# Editing a nanobody against an SbtR-like regulator domain

The binder covered a mostly helical surface, where exposed nonpolar side chains lay among charged ones, flanked by a loop and the end of the chain. That surface belonged to the target, a Streptosporangiales protein containing a transcriptional regulator SbtR-like C-terminal domain. All complexes here were modelled, and all binding outcomes were predicted from them rather than measured.

Target sequence: MERGVEAAEAGLAEADPWAGLELYIRTCVGFRSGALAPVAGTIEVTDEMWRTARRATELADRLISRAREAGVLRSDATTLDVSLLMEQFSRPAPGTPGPEDQHVTQRLLVIALDGLRAPGTSELPGEPPNLEWY

Starting nanobody: QVQLQESGGGLVQAGGSLRLSCAASGRTSRIDAMGWFRQAPGKEREFVAAISWISGSTNYADSVKGRFTISRDNAKNTVYLQMNSLKPEDTAVYYCAAPRIFASGVGKQYWGQGTQVTVSS

Predicted structure:
Amino acid sequence: MERGVEAAEAGLAEADPWAGLELYIRTCVGFRSGALAPVAGTIEVTDEMWRTARRATELADRLISRAREAGVLRSDATTLDVSLLMEQFSRPAPGTPGPEDQHVTQRLLVIALDGLRAPGTSELPGEPPNLEWY
Amino acid sequence: QVQLQESGGGLVQAGGSLRLSCAASGRTSRIDAMGWFRQAPGKEREFVAAISWISGSTNYADSVKGRFTISRDNAKNTVYLQMNSLKPEDTAVYYCAAPRIFASGVGKQYWGQGTQVTVSS
């Protein structure tokens, strides 16, 4: 989770709100899909872990709010929407991953990033995701 | 959702051993770690041990280091807590826990129902 704090801090350091959000998303996706995924598992089921997670959430919320207020992120996307989207790109591929899997992942990530840009083409169905569903 | 089910608690004499199990079921594919907490009567819940699902790295509270060992069986989605050299001070309800944390830091902690461990002198 400390890597999530660092990624969000790097994104907030970008002057352009969209470039900052994009950097954050790409960095977070890279943690779990690359060679670093096996070492990302410093486990802490402790109060310290949850303190770091709350910090990461605060920073991610600032990234999202900044991009929304600047009119570059679609107004109906929430931090949890973005988190769930990033998780889809961080999932291990079924079977043995090859170089084509990374290529496809990068193409789909670009499509997803375009879909997050304001104003959005289609209305998102239903209410935003709720943490209680998980 | 994720459901956590503890087993293996009971009554044991001081110096004895117990092995706790915690089986995870439901949407377990994004559980990165599991661990144990305990709560003695009149005390706050405290951390005992945790293990990374991916790396196998472990972490222990100082009060149990050298006596307790956490391990995992990924095929069964189960973690174990081997408790040796038990002391009356280890008497508590032991809770299995698993964090579910999204990349942004948003998340929740799953808890089991708890299993009683009683160490008699």

Numbering runs sequentially along each chain, not by an antibody scheme. The binder's CDR3 made most of the starting contacts. Its P99 and I101 lay against target M49 and W50, and its F102 against a largely hydrophobic patch including target L84 and Y134. Binder R30 and R100 formed salt bridges with target E87. Each step edited the baseline, meaning the best design up to then.

## Step 1: K to L at position 108

With K to L at position 108 in CDR3, the binder was predicted to bind far less readily. The lysine had packed against target Y134 and hydrogen-bonded to its backbone. Leucine offers neither a charge nor a side-chain donor, which may explain why the variant had no reliable placement.

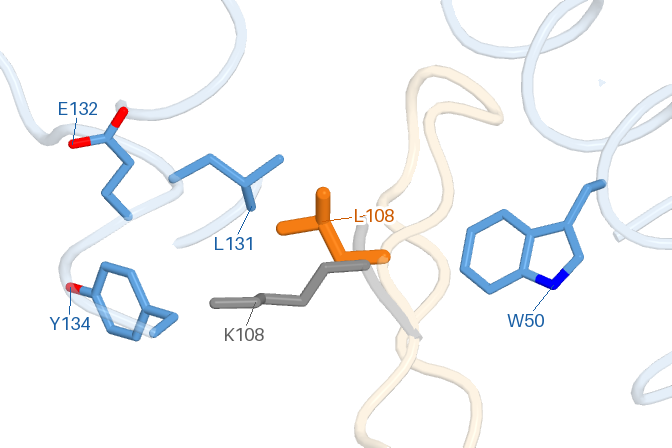
K to L at position 108, overlaid on the earlier pose near target L131 and Y134, with the old side chain gray, the new one orange and target residues blue. Only one of the repeated predictions is pictured each time, with dashes for its possible hydrogen bonds; the text goes by what most predictions agree on, which may be fewer bonds.

## Step 2: N to S at position 59

The variant with N to S at position 59 in CDR2 bound much more weakly than the baseline in the model. The asparagine had no consistent target contact, so the contacts did not explain why serine left the docking uncertain.

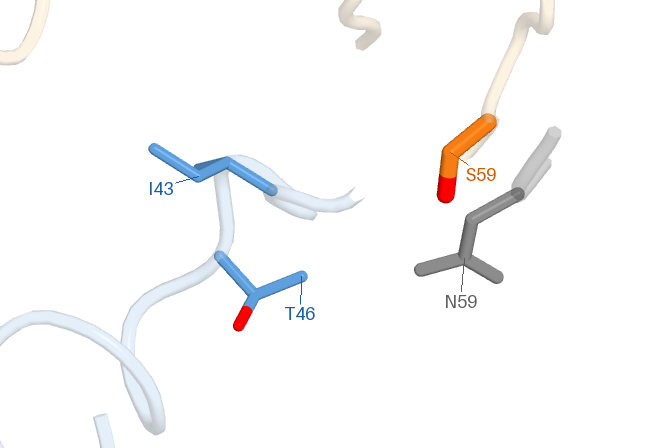
N to S at position 59, with target I43 and T46.

## Step 3: S to W at position 57

S to W at position 57, also in CDR2, seemed to hurt predicted binding badly. The serine had no stable contact to lose, yet no convincing complex emerged. The large indole may have been hard to accommodate.

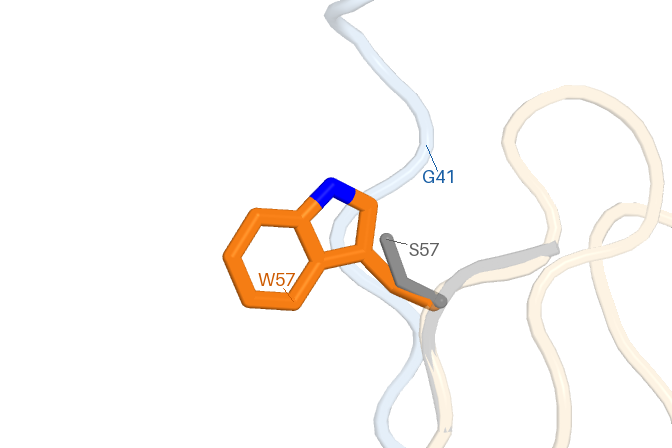
S to W at position 57, overlaid on the earlier pose near target G41.

## Step 4: K to F at position 108

After K to F at position 108, the complex was expected to form less readily. A ring could in principle stack on target Y134, but it cannot replace lysine's hydrogen bond, and the binder's placement was again unreliable.

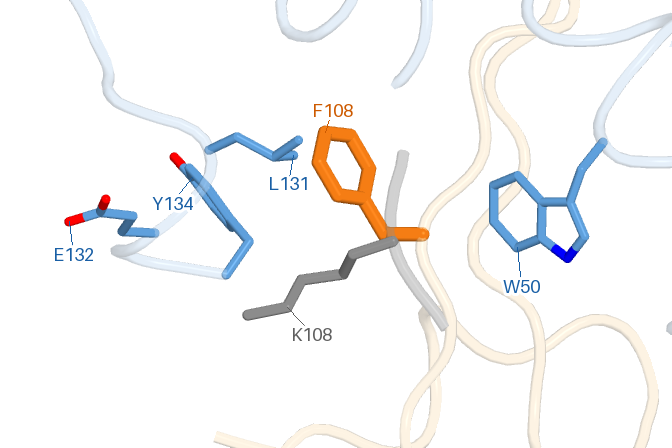
K to F at position 108, overlaid on the earlier pose near target L131 and Y134.

## Step 5: G to A at position 105

Given G to A at position 105 in CDR3, the binder was modelled as binding far less readily. The glycine backbone had hydrogen-bonded to target T57, whereas alanine gave no trustworthy pose. Its methyl group perhaps crowded the helix or restricted the loop's turn.

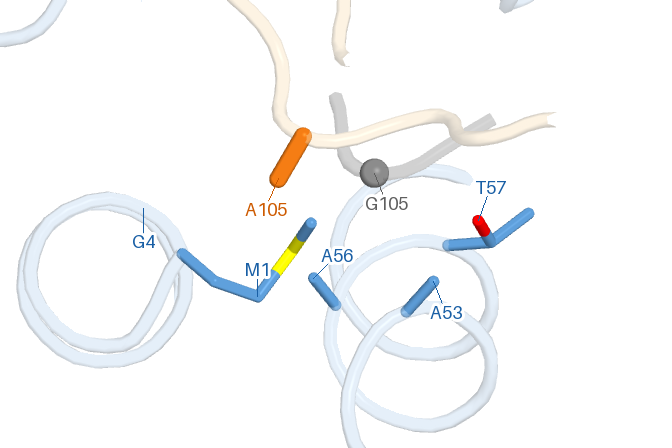
G to A at position 105, with target A53, A56 and T57.

## Step 6: R to F at position 100

The variant with R to F at position 100 in CDR3 had much weaker predicted binding than the baseline. Phenylalanine could not reproduce the salt bridge with target E87, a likely reason the model found no dependable complex.

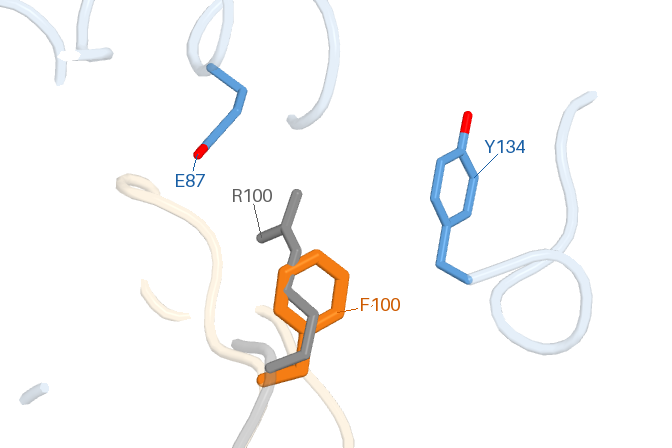
R to F at position 100, with target E87 and Y134.

## Step 7: I to V at position 101

I to V at position 101 in CDR3 seemed not to matter for predicted binding. The shorter side chain kept target M49 and W50 and traded A53 for M1. Gains and losses elsewhere in the loop apparently balanced. The starting design remained the baseline.

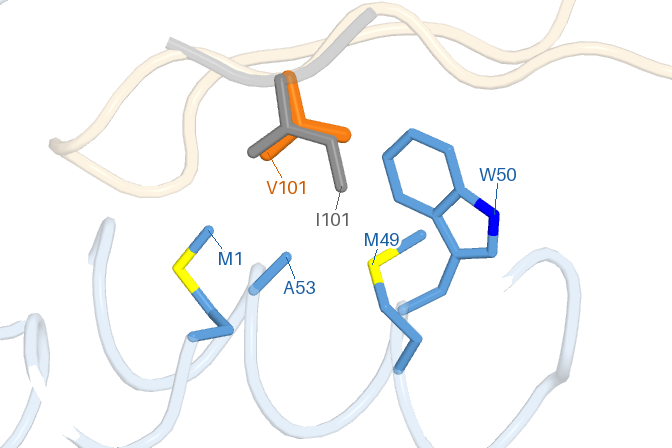
I to V at position 101, with target M1, M49, W50 and A53.

## Step 8: P to L at position 99

After P to L at position 99 in CDR3, the complex was expected to form more readily, and the edit was kept. Leucine retained proline's contacts with target M49 and W50 and also reached A53, plausibly filling this nonpolar patch better.

The pose shifted too. Binder A33 met target M49, and framework residues F37 and F47 met target W50 and D47 respectively, while binder I101 left M49 and W50. The gain may therefore have reflected the whole rearrangement.

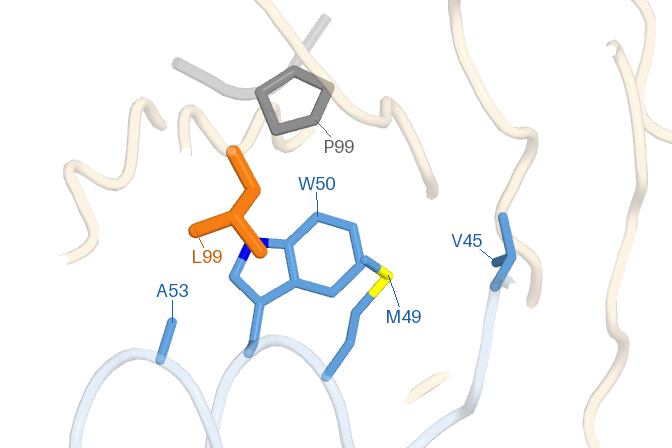
P to L at position 99, with target M49, W50 and A53.

## Step 9: I to V at position 101

With I to V at position 101 on the new baseline, the binder was predicted to bind about as before. Isoleucine now only grazed target R32 and I43, and valine rested against M1. The extra carbon apparently counted for little, and isoleucine stayed.

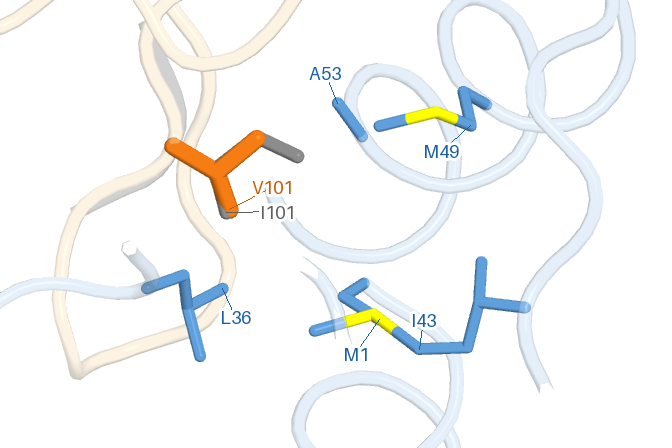
I to V at position 101, with target M1, I43 and M49.

## Step 10: L to F at position 99

The variant with L to F at position 99 bound less strongly than the baseline in the model. The ring kept leucine's partners and added target M1, but binder G107 lost its backbone hydrogen bond to target T57. The added bulk may have displaced the loop.

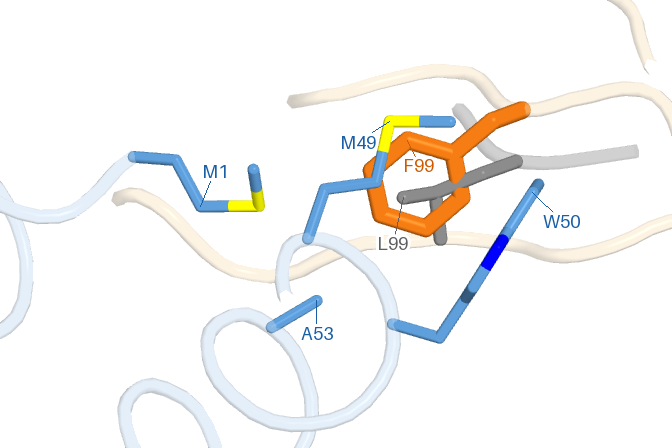
L to F at position 99, with target M1, M49, W50 and A53.

## Step 11: L to V at position 99

L to V at position 99 seemed to hurt predicted binding severely. Valine touched target M49 and W50 but, like proline, missed A53, suggesting that it was too short.

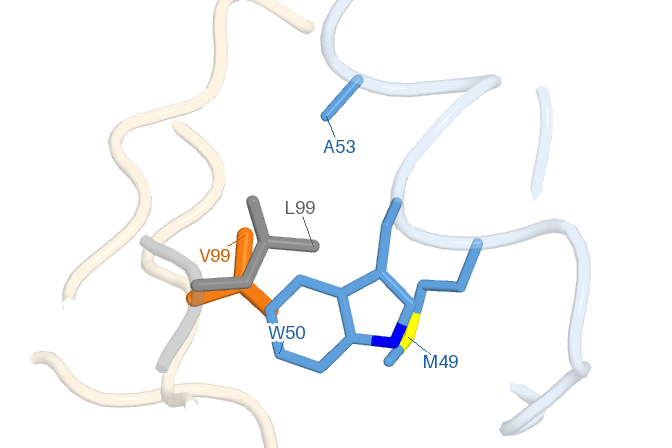
L to V at position 99, with target M49, W50 and A53.

## Step 12: L to M at position 99

After L to M at position 99, the complex was expected to form less readily. Methionine reached target W50 and A53 but lost M49, and the bond from binder G107 to target T57 disappeared again. Shape evidently mattered beyond hydrophobicity, and leucine stayed.

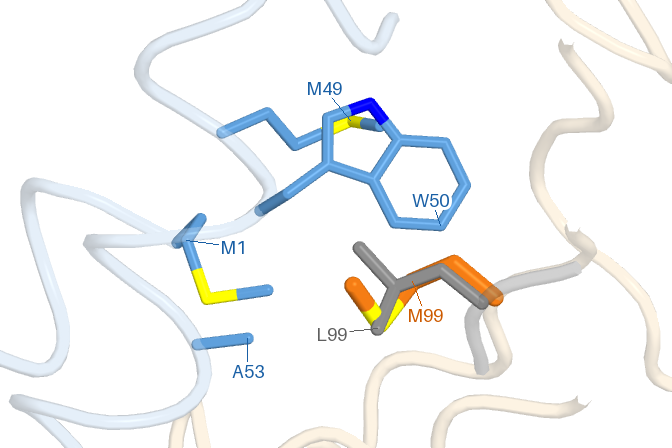
L to M at position 99, with target M49, W50 and A53.

## Step 13: I to R at position 54

With I to R at position 54 in CDR2, the binder was predicted to bind more readily, and this became the baseline. Isoleucine had made no lasting contact, while arginine brushed target G41 and T42. Binder S52 and Q109 gained hydrogen bonds to the backbones of target I43 and W50 respectively. A long polar side chain may suit this loop edge, though its light contact alone hardly explained the gain.

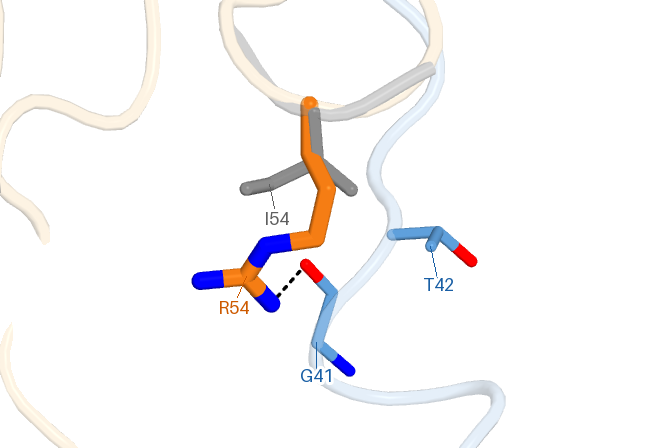
I to R at position 54, with target G41 and T42.

## Step 14: Q to E at position 109

The variant with Q to E at position 109 in CDR3 had stronger predicted binding than the baseline and replaced it. Glutamate still lay against target W50, and it packed and formed a salt bridge with the target's R54. That charge pairing apparently outweighed losing both hydrogen bonds gained in the previous step.

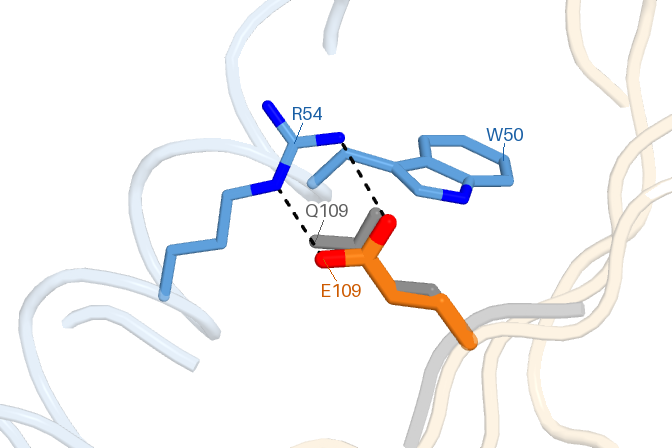
Q to E at position 109, with target W50 and R54.

## Step 15: A to Y at position 33

A to Y at position 33 in CDR1 seemed to make little difference to predicted binding. Tyrosine kept target M49 and added V45, while binder A98 and W111 picked up target W50. The extra contacts brought no clear benefit, so alanine stayed.

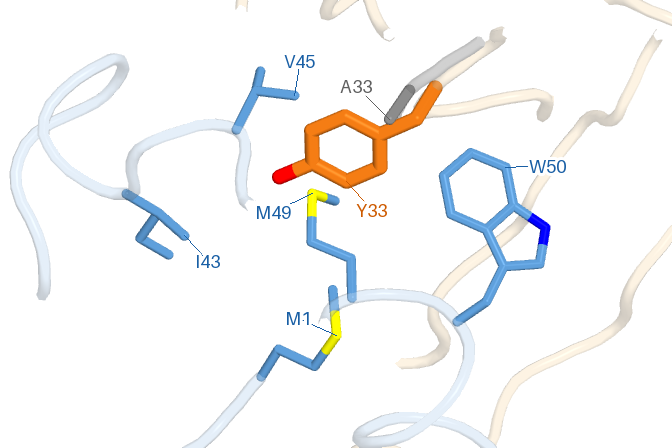
A to Y at position 33, with target V45, M49 and W50.

## Step 16: K to R at position 108

After K to R at position 108, the complex was expected to form about as readily. Lysine by then packed against target L131 and Y134. Arginine gave up Y134 but kept L131 and hydrogen-bonded to its backbone. Together with the leucine and phenylalanine variants, this suggested a preference for a long, positive side chain. Lysine was retained.

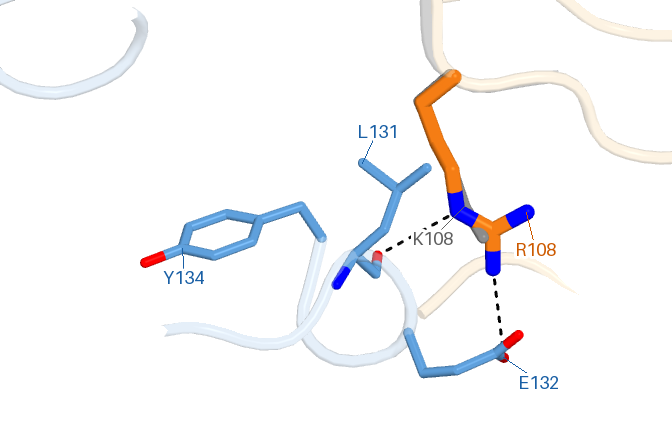
K to R at position 108, with target L131, E132 and Y134.

## Step 17: A to R at position 97

With A to R at position 97 in CDR3, the binder was predicted to bind less readily. Arginine touched target W50 as alanine had, but brought a like charge close to target R54, and binder E109 lost its packing there. Repulsion was the likely cause, and alanine stayed.

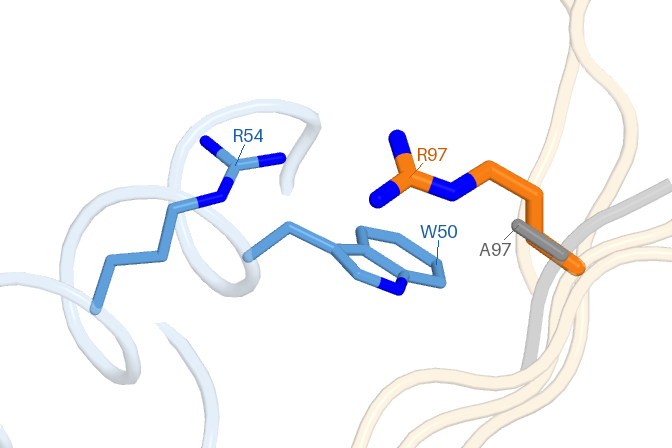
A to R at position 97, with target W50 and R54.

## Step 18: S to D at position 57

The variant with S to D at position 57 bound about as strongly as the baseline in the model. Serine had skimmed target T42, I43 and V45, and aspartate skimmed only V45. This peripheral position seemed to tolerate a small polar residue, and serine stayed.

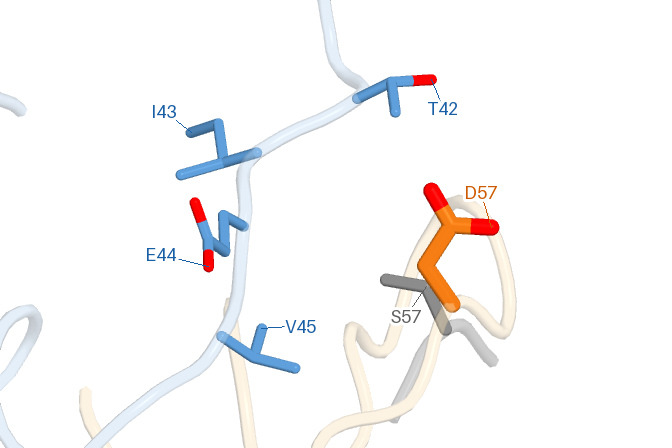
S to D at position 57, with target T42, I43, E44 and V45.

## The final design

The best design combined P to L at position 99, I to R at position 54 and Q to E at position 109. Its predicted binding was far better than the starting design's, and its interface was modelled with confidence.

Final nanobody: QVQLQESGGGLVQAGGSLRLSCAASGRTSRIDAMGWFRQAPGKEREFVAAISWRSGSTNYADSVKGRFTISRDNAKNTVYLQMNSLKPEDTAVYYCAALRIFASGVGKEYWGQGTQVTVSS

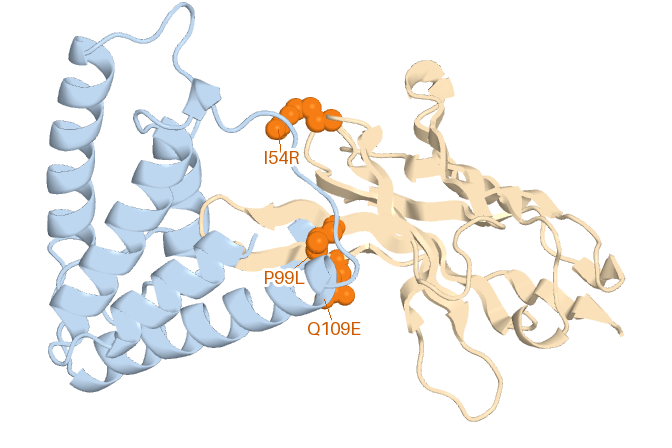
The whole final complex, with the target pale blue, the binder pale orange and the side chains that differ from the start as orange spheres.

## What the target wants

The predictions favored nonpolar cover over target M49, W50 and A53, best supplied by leucine at binder position 99. They also favored complementary charges, with binder E109 facing target R54 and binder R100 facing target E87. Lysine or arginine suited binder position 108, near the target's chain end. Arginine was preferred at binder position 54, where it ended up hydrogen-bonded to the backbone of target G41.

The models also favored keeping binder G105, and binder N59, which bonded to the backbone of target V45 in the final complex. Binder F102 and Y110 lay against target Y134 but were never varied. Binder positions 33 and 101 tolerated the edits tried.

The predictions argued against hydrophobic replacements at binder positions 100 and 108, tryptophan at 57, a shorter, bulkier or unbranched side chain in place of L99, and positive charge beside the target's R54.